A nanobody against a Bacillaceae sporulation protein

The surface this nanobody covers on its target, a sporulation protein from Bacillaceae, is built of β-strands. It offers backbone groups free for hydrogen bonding alongside a mixture of nonpolar, polar and charged side chains.

Target sequence: MWKEFLSSIGFGSAKVETVIAKEVYKPGDTIKGVVKIHGGNTEQTINKITLSLYTSLEETRDDSDFSFIDEECRHVELGNIGTIHPGEQRSIPIQIPLSANHPITKGNLKTFLRTSLGIPQAVNTTSEDEIIIS

Starting nanobody: QVQLQESGGGLVQAGGSLRLSCAASGSISRIQYMGWYRQAPGKEREQVAGIDSDGNKFYADSVKGRFTISRDNDTVYLQMNSLKPEDTAVYYCAALLPDEDDPDWYYYYWGQGTQVTVSS

Backbone model:
């Protein structure tokens, strides 16, 4: 009950990271990595894992203000994850194809990979990694 | 819906061979990638072999020279030779396909798995 409430707001919930073999890719490459899930304090069911590859462009506005324009370039979804037990570690190899036209990392334009766990009745757990496109 | 069905698993003595197959069916668009993964009890799932839409093949170091992946349309095969007890695992087929409506969205589909047991 108390642990379930804390998990519903993110405390002690399962965590996710994506480990990639290299951080530098060319447009048209396929990113190969491993999604690692670390069980939290309670048993949780994971509906899906979402991998969002997006670009983020920092723009200067009104002389000193900044804004970010984010655009999703790839969305990869994994189902059939099932239940993660407390303290369990699970690894799922993945691939993410890059567009041949994916923008080069330059100046204020960056590429990120965001990994999210879809957990019913809880705040989704995410992690984020920069990927250099050159 | 896309469905993956593995077959060809079973019990074999060390040094023997098995051929796994995985057929994709249903609402199949262009398959970007198909691969074989395995998971032994208490261990992490690992990629065994994969083949992408361009025909590029990938193998785990532990199976190079013993396993061969091939693909014929929507069916992928894994020829497993010189099998060892450490190859004992549930073998899963996976496929990565783009969404029918949104070409930037991709989905992984997994089979239910087929048991391979290698006795010494």
């Amino acid at each position: 009950m108390w642990k379930e409430f804390l998990s519903s707001i993110g405390f002690g919930s399962a965590k996710v990271e994506t480990v990639i073999a290299k951080e530098v890719y060319k447009p048209g490459d396929t990113i190969k990595g491993v999604v690692k899930i670390h069980g939290g304090n309670t048993e949780q069911t994971i509906n899906k894992i979402t991998l969002s590859l997006y670009t983020s462009l920092e723009e200067t506005r009104d002389d000193s203000d900044f804004s970010f324009i984010d655009e999703e370039c790839r969305h990869v979804e994994l189902g059939n994850i099932g239940t993660i037990h407390p303290g369990e570690q699970r690894s799922i190899p993945i691939q993410i194809p890059l567009s041949a036209n994916h923008p080069i990392t330059k100046g204020n334009l960056k590429t990120f990979l965001r990994t999210s766990l879809g957990i019913p009745q809880a705040v989704n757990t995410t992690s984020e990694d920069e990927i250099i496109i050159s | 819906q896309v469905q993956l069905q593995e077959s060809g698993g079973g019990l074999v003595q060390a040094g023997g061979s098995l051929r796994l197959s995985c057929a994709a069916s249903g609402s199949i668009s262009r398959i970007q990638y198909m691969g074989w993964y395995r998971q032994a009890p208490g261990k992490e799932r690992e990629q065994v072999a994969g083949i992408d839409s361009d025909g590029n093949k990938f193998y785990a170091d532990s199976v190079k020279g013993r396993f061969t992946i091939s693909r014929d349309n929507d069916t992928v095969y894994l020829q497993m030779n010189s099998l060892k007890p450490e190859d004992t695992a549930v073998y899963y087929c996976a496929a990565l396909l783009p969404d029918e409506d949104d070409p930037d969205w991709y989905y992984y589909y997994w089979g239910q798995g087929t048991q391979v047991t290698v006795s010494s």

Residues are numbered sequentially along each chain, not by an antibody scheme. The binder's CDR3 loop pairs with a target strand, its D104, Y106 and Y108 forming backbone hydrogen bonds with target H75 and E77. CDR1 and framework side chains cover parts of the target stretch from S91 to P97. All structures and effects on binding described here come from computation rather than experiment. Each variant is compared with the parent, the best design so far.

(1) W to L at position 105, in CDR3, is expected to reduce affinity sharply. The parent's tryptophan rests against target H75, whereas the leucine variant cannot be placed reliably on the target. Losing the broad ring may weaken that contact in this parent, but there is no dependable structure to confirm it.

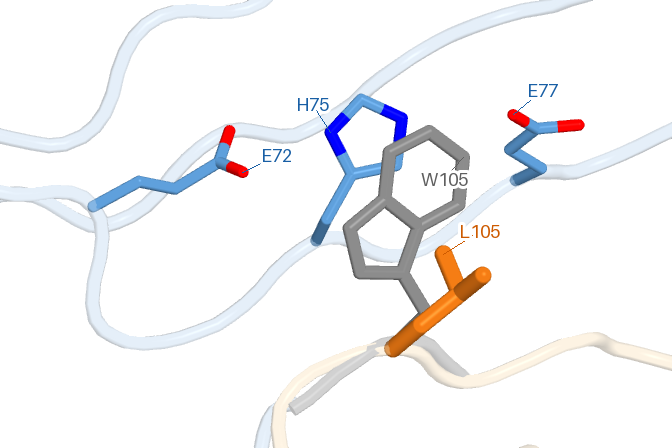
W to L at position 105 near target E72, H75 and E77, with the old side chain gray, the new one orange and target residues blue. Here and below, any dashes link polar atoms that lie close in one sampled model; the discussion ignores those that don't recur across predictions.

(2) Q to T at position 32, F to Y at 58, L to G at 96 and Y to I at 108 together come out far behind in the prediction. In the parent, binder Q32 meets target P97, binder L96 meets target Q95, and binder Y108 lies over target V76, L78 and I94. Shrinking all three may remove too much packing, but no clear binding mode emerges and no single change can be blamed.

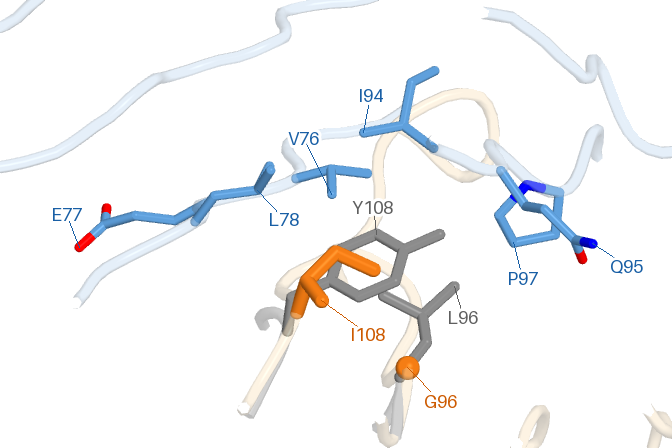
Y to I at position 108 and L to G at 96, overlaid on the parent's pose near target V76, L78, I94 and Q95.

(3) Y to Q at position 108, in CDR3, is expected to enhance affinity. Glutamine keeps the backbone bond to target E77 and the contact with L78, gives up V76 and I94, and hydrogen bonds to the backbone of target P93 instead of Q95. Elsewhere, binder Y37 gains a hydrogen bond to target Q95, and binder L96 and W110 replace Q32 and Q47 against the target's P97 and P93. The benefit may lie in this wider resettling. The variant becomes the parent.

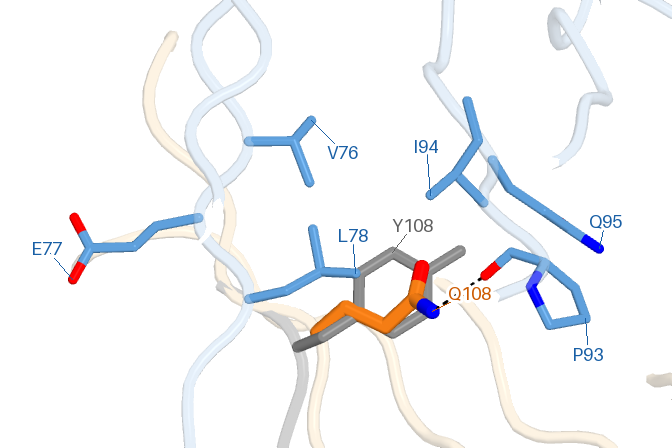
Y to Q at position 108, with target E77, L78, P93 and Q95.

(4) Pairing Y to L at position 33, in CDR1, with Y to F at 106, in CDR3, comes out ahead in the prediction. Leucine still lies against target Q95, and phenylalanine keeps the backbone bonds and the packing against target R74, V76 and P97, so neither hydroxyl appears necessary. Binder Q32 also returns to target P97. The two changes cannot be credited separately, and both are carried forward.

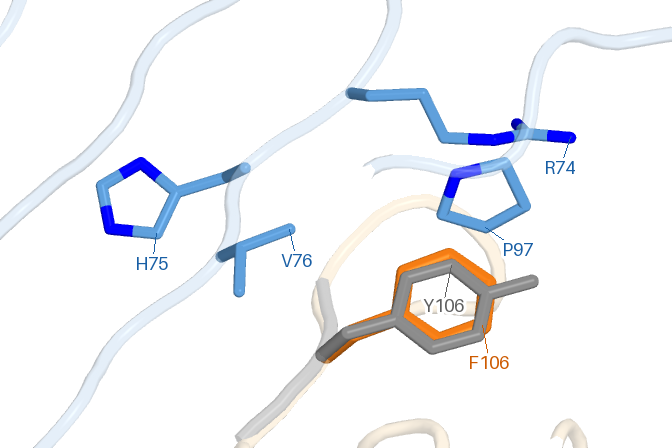
Y to F at position 106, with target R74, H75, V76 and P97.

(5) With Q to Y at position 32, in CDR1, predicted affinity falls steeply. Both side chains touch target P97, so the contacts do not explain the loss. Aromatic rings often sit well on proline, but this one may be too bulky for its surroundings.

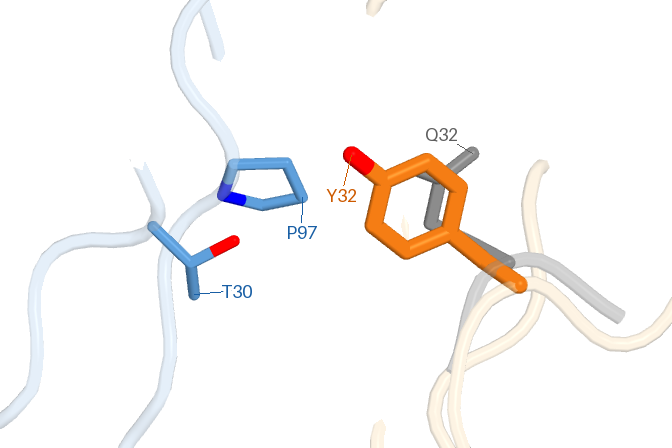
Q to Y at position 32, beside target T30 and P97.

(6) Q to G at position 108 is expected to reduce affinity greatly. The backbone bond to target E77 survives, but the packing against target L78 goes, as do the hydrogen bonds that glutamine makes in this parent to the backbone of target P93 and Q95. A new bond from binder Q47 to target Q95 does not compensate. Strand pairing alone seems insufficient here.

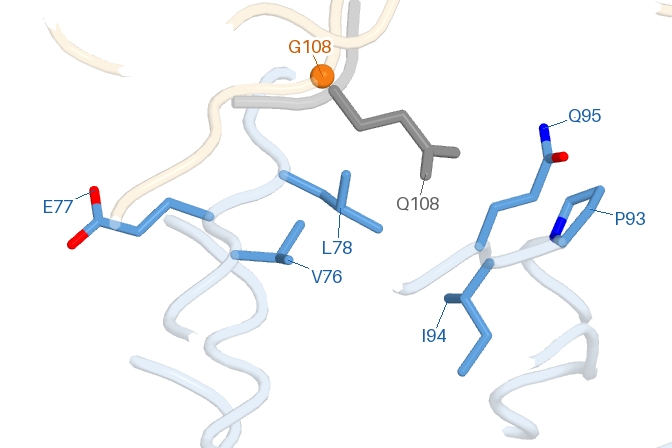
Q to G at position 108, with target E77, L78, P93 and Q95.

(7) L to I at position 96, in CDR3, comes out far behind in the prediction. Leucine contacts target P97, while isoleucine contacts target Q95 instead. The two are equal in size, which suggests that shape matters: branching nearer the backbone may keep the side chain from reaching the proline.

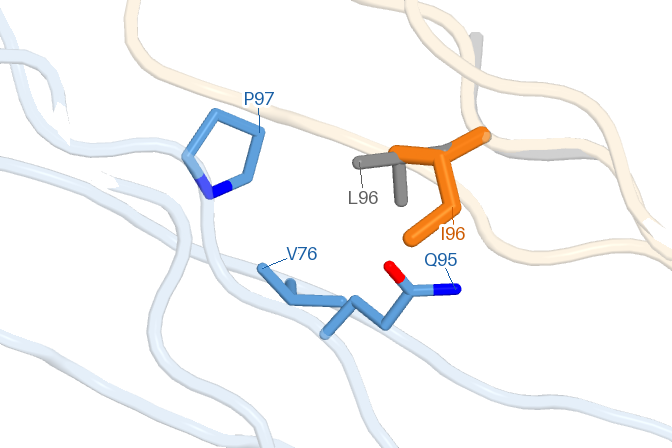
L to I at position 96, with target V76, Q95 and P97.

(8) F to I at position 58, in CDR2, leaves predicted affinity about the same. Either nonpolar side chain only grazes target K32, so there is probably little to lose by the exchange. Binder Q32 slips off target P97 without evident cost, and the parent stays.

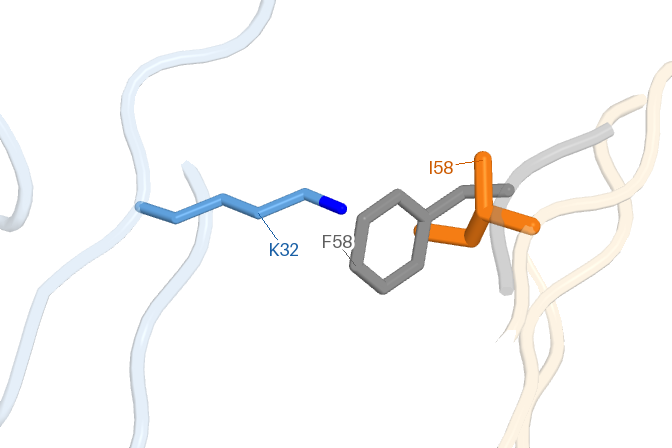
F to I at position 58, beside target K32.

(9) L to F at position 33 comes out roughly level in the prediction. The ring lies against target Q95 as leucine does, while hydrogen bonds are lost from binder Q47 to target K32 and from binder Q108 to the backbone of target Q95. Those losses may offset any better packing. The change is not kept.

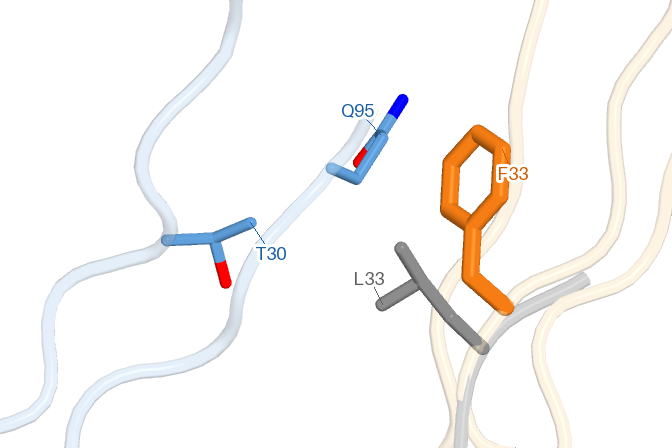
L to F at position 33, with target T30 and Q95.

(10) F to I at position 106 is expected to reduce affinity severely. The parent's phenylalanine spans target R74, V76 and P97 while its backbone pairs with target H75 and E77. With isoleucine, the model finds no convincing placement for the binder. Nonpolar character alone appears inadequate, and the reach of a flat ring may be what counts.

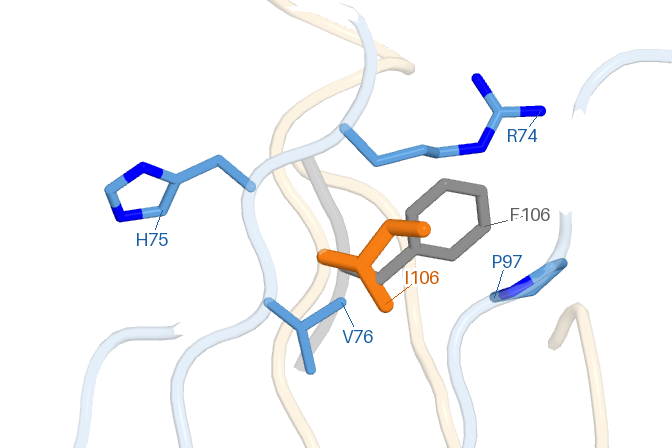
F to I at position 106, with target R74, H75, V76 and P97.

(11) Changing D to W at position 104, in CDR3, puts the variant far behind in the prediction. Tryptophan retains the backbone bond to target H75 but loses aspartate's salt bridge with target R74 and its contact with C73. Binder Q32 also leaves target P97. The missing charge pair is a likely cause.

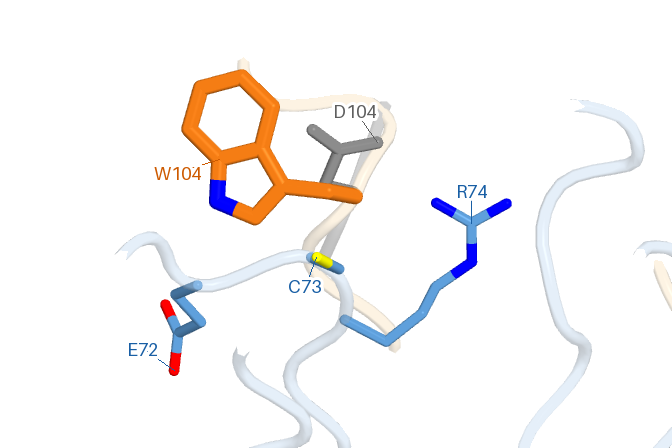
D to W at position 104, with target E72, C73 and R74.

(12) Q to S at position 32, F to Y at 58, F to Q at 106 and Q to R at 108 are together expected to reduce affinity greatly. The modelled complex is too uncertain to show new contacts. Removing the ring from target V76 and P97 and bringing a charge toward target L78 are both plausible causes, which this variant cannot separate.

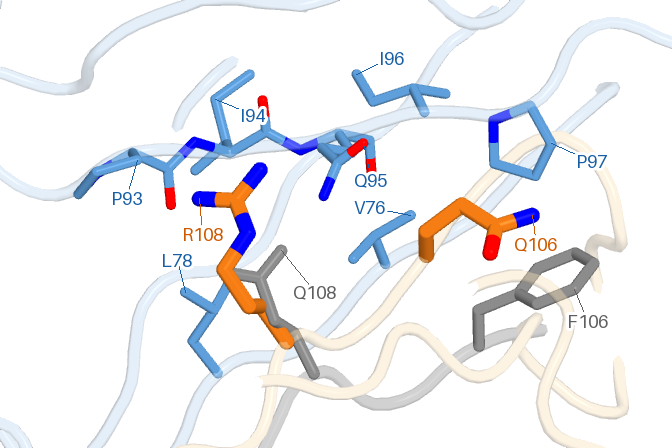
Q to R at position 108 and F to Q at 106, overlaid on the parent's pose near target V76, L78, I94 and P97.

(13) D to H at position 104 comes out behind in the prediction. Histidine keeps the backbone bond to target H75, touches target E72, C73 and R74, and hydrogen bonds to E72. As with tryptophan, however, the salt bridge is gone and binder Q32 leaves target P97. The new contacts may soften the loss, but they seem a poor substitute for a negative charge beside the arginine.

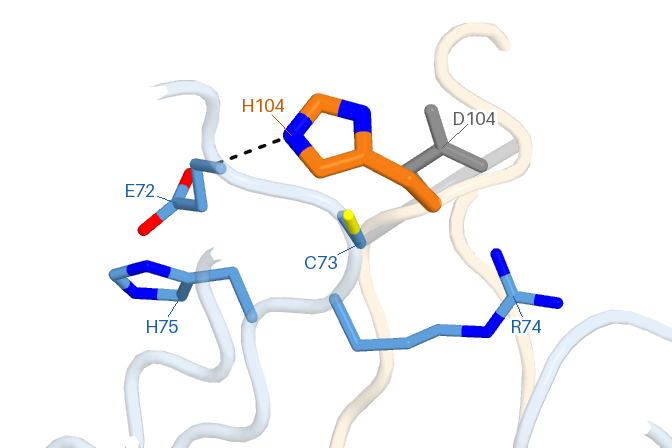
D to H at position 104, with target E72, C73, R74 and H75.

(14) With W to Y at position 105 and F to R at 106, expected affinity drops a long way. The parent's rings cover target R74, H75, V76 and P97, while the variant has no well-defined position on the target. Arginine may be repelled by target R74 and suit the nonpolar patch poorly, though its effect is not isolated.

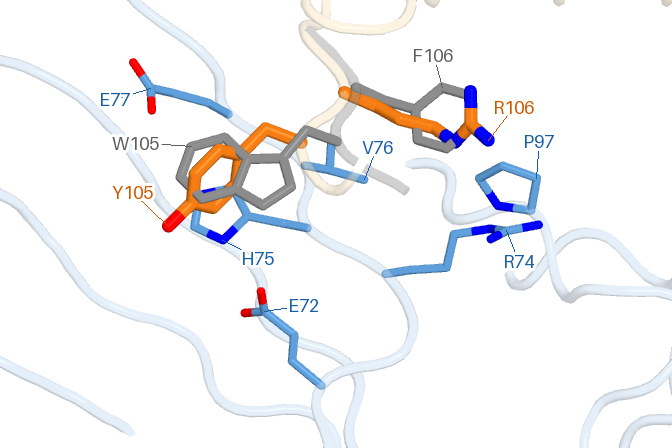
F to R at position 106 and W to Y at 105, overlaid on the parent's pose near target R74, H75, V76 and P97.

(15) D to Y at position 52, F to D at 58, W to K at 105 and Q to L at 108 are together expected to enhance affinity. CDR2, previously almost idle, now engages target K32 through a hydrogen bond from binder Y52 and a salt bridge from binder D58. In CDR3, L108 keeps the backbone bond to target E77 and the contact with L78, trading glutamine's other hydrogen bonds for packing against target I94. Binder K105 still lies along target H75, so a ring is not indispensable there. The new pairings are chemically complementary, but none can claim the gain alone. All four changes pass into the new parent.

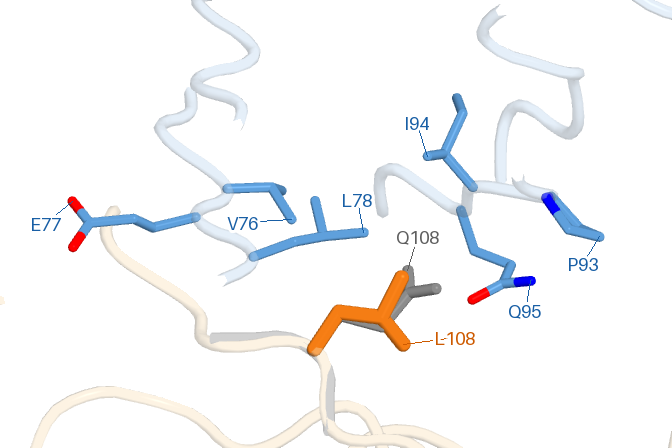
Q to L at position 108, with target E77, L78, P93, I94 and Q95.

(16) L to F at position 33, made in this parent, comes out ahead in the prediction and is kept. Both side chains rest on target Q95, so the contacts offer no direct explanation. The same change is neutral in variant 9, where it costs hydrogen bonds from binder Q47 and Q108. No such loss occurs here, which may let the larger ring pay off.

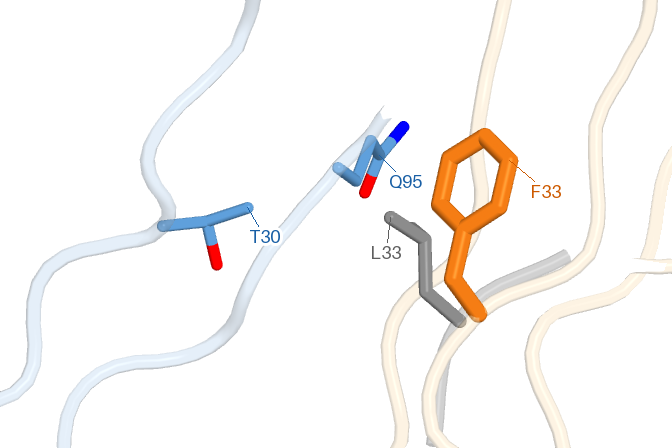
L to F at position 33, beside target T30 and Q95.

(17) Q to D at position 32, K to W at 105, F to Y at 106 and L to Y at 108 come out far behind in the prediction. The three CDR3 changes restore starting residues and preserve strand pairing. Both tyrosines reach target V76, and binder Y108 exchanges packing against target I94 for a bond to the backbone of target Q95. Meanwhile, the binder's framework residues Y37, R45 and Q47 lose their respective interactions with target Q95, P93 and K32. That loosening may explain the result, though it cannot be traced to one change.

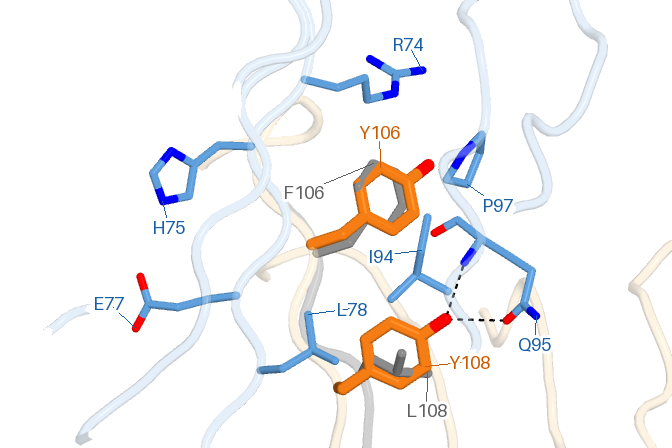
F to Y at position 106 and L to Y at 108, with target R74, L78, I94, Q95 and P97.

(18) L to R at position 108 is expected to reduce affinity drastically. Leucine sits against target L78 and I94, whereas the arginine variant yields no trustworthy complex. Since neutral glutamine is accepted here, the likely problem is burying a long, charged side chain rather than polarity itself.

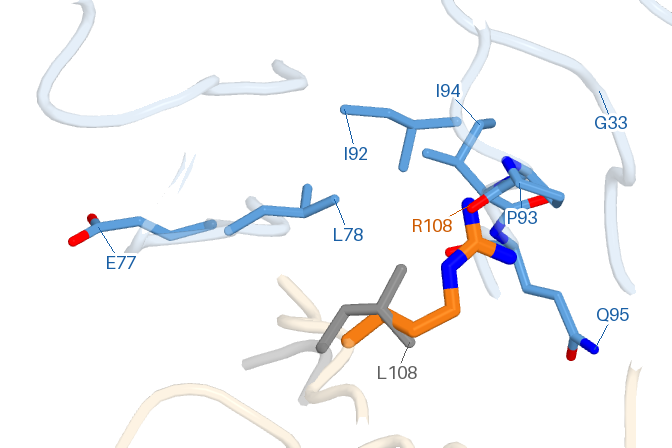
L to R at position 108, overlaid on the parent's pose near target L78, I92, P93 and I94.

The best design overall is variant 16, which comes out far ahead of the starting nanobody in the prediction and has a confidently modelled interface. It differs from the start by Y to F at position 33, D to Y at 52, F to D at 58, W to K at 105, Y to F at 106 and Y to L at 108.

Final sequence: QVQLQESGGGLVQAGGSLRLSCAASGSISRIQFMGWYRQAPGKEREQVAGIYSDGNKDYADSVKGRFTISRDNDTVYLQMNSLKPEDTAVYYCAALLPDEDDPDKFYLYWGQGTQVTVSS

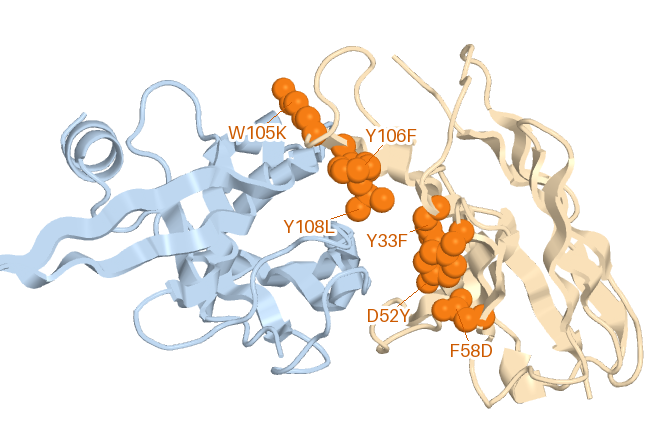
The whole final complex, with the target pale blue, the binder pale orange and side chains that differ from the start as orange spheres.

Against this target, the predictions favor a CDR3 that pairs its backbone with target H75 and E77 and carries suitable side chains at positions 104, 106 and 108. They favor aspartate at 104 beside target R74, an aromatic ring at 106 over target R74 and P97, and an uncharged, medium-sized residue at 108 against target L78, either glutamine or, in the best design, leucine.

Around this core, the favored design places binder Q32 and L96 against target P97, binder F33 against target Q95, and binder Y52 and D58 as polar partners for target K32, although the last two are tested only within a group of changes. Framework residues Y37, R45, Q47 and W110 complete the binder's interface.

The predictions argue against losing the acid at binder position 104 or the ring at 106, and against glycine or arginine at 108, tyrosine at 32, isoleucine at 96 and, at least in the starting design, leucine at 105. They also suggest that preferences depend on the rest of the binder, since phenylalanine at 33 is favored over leucine only after other positions have changed.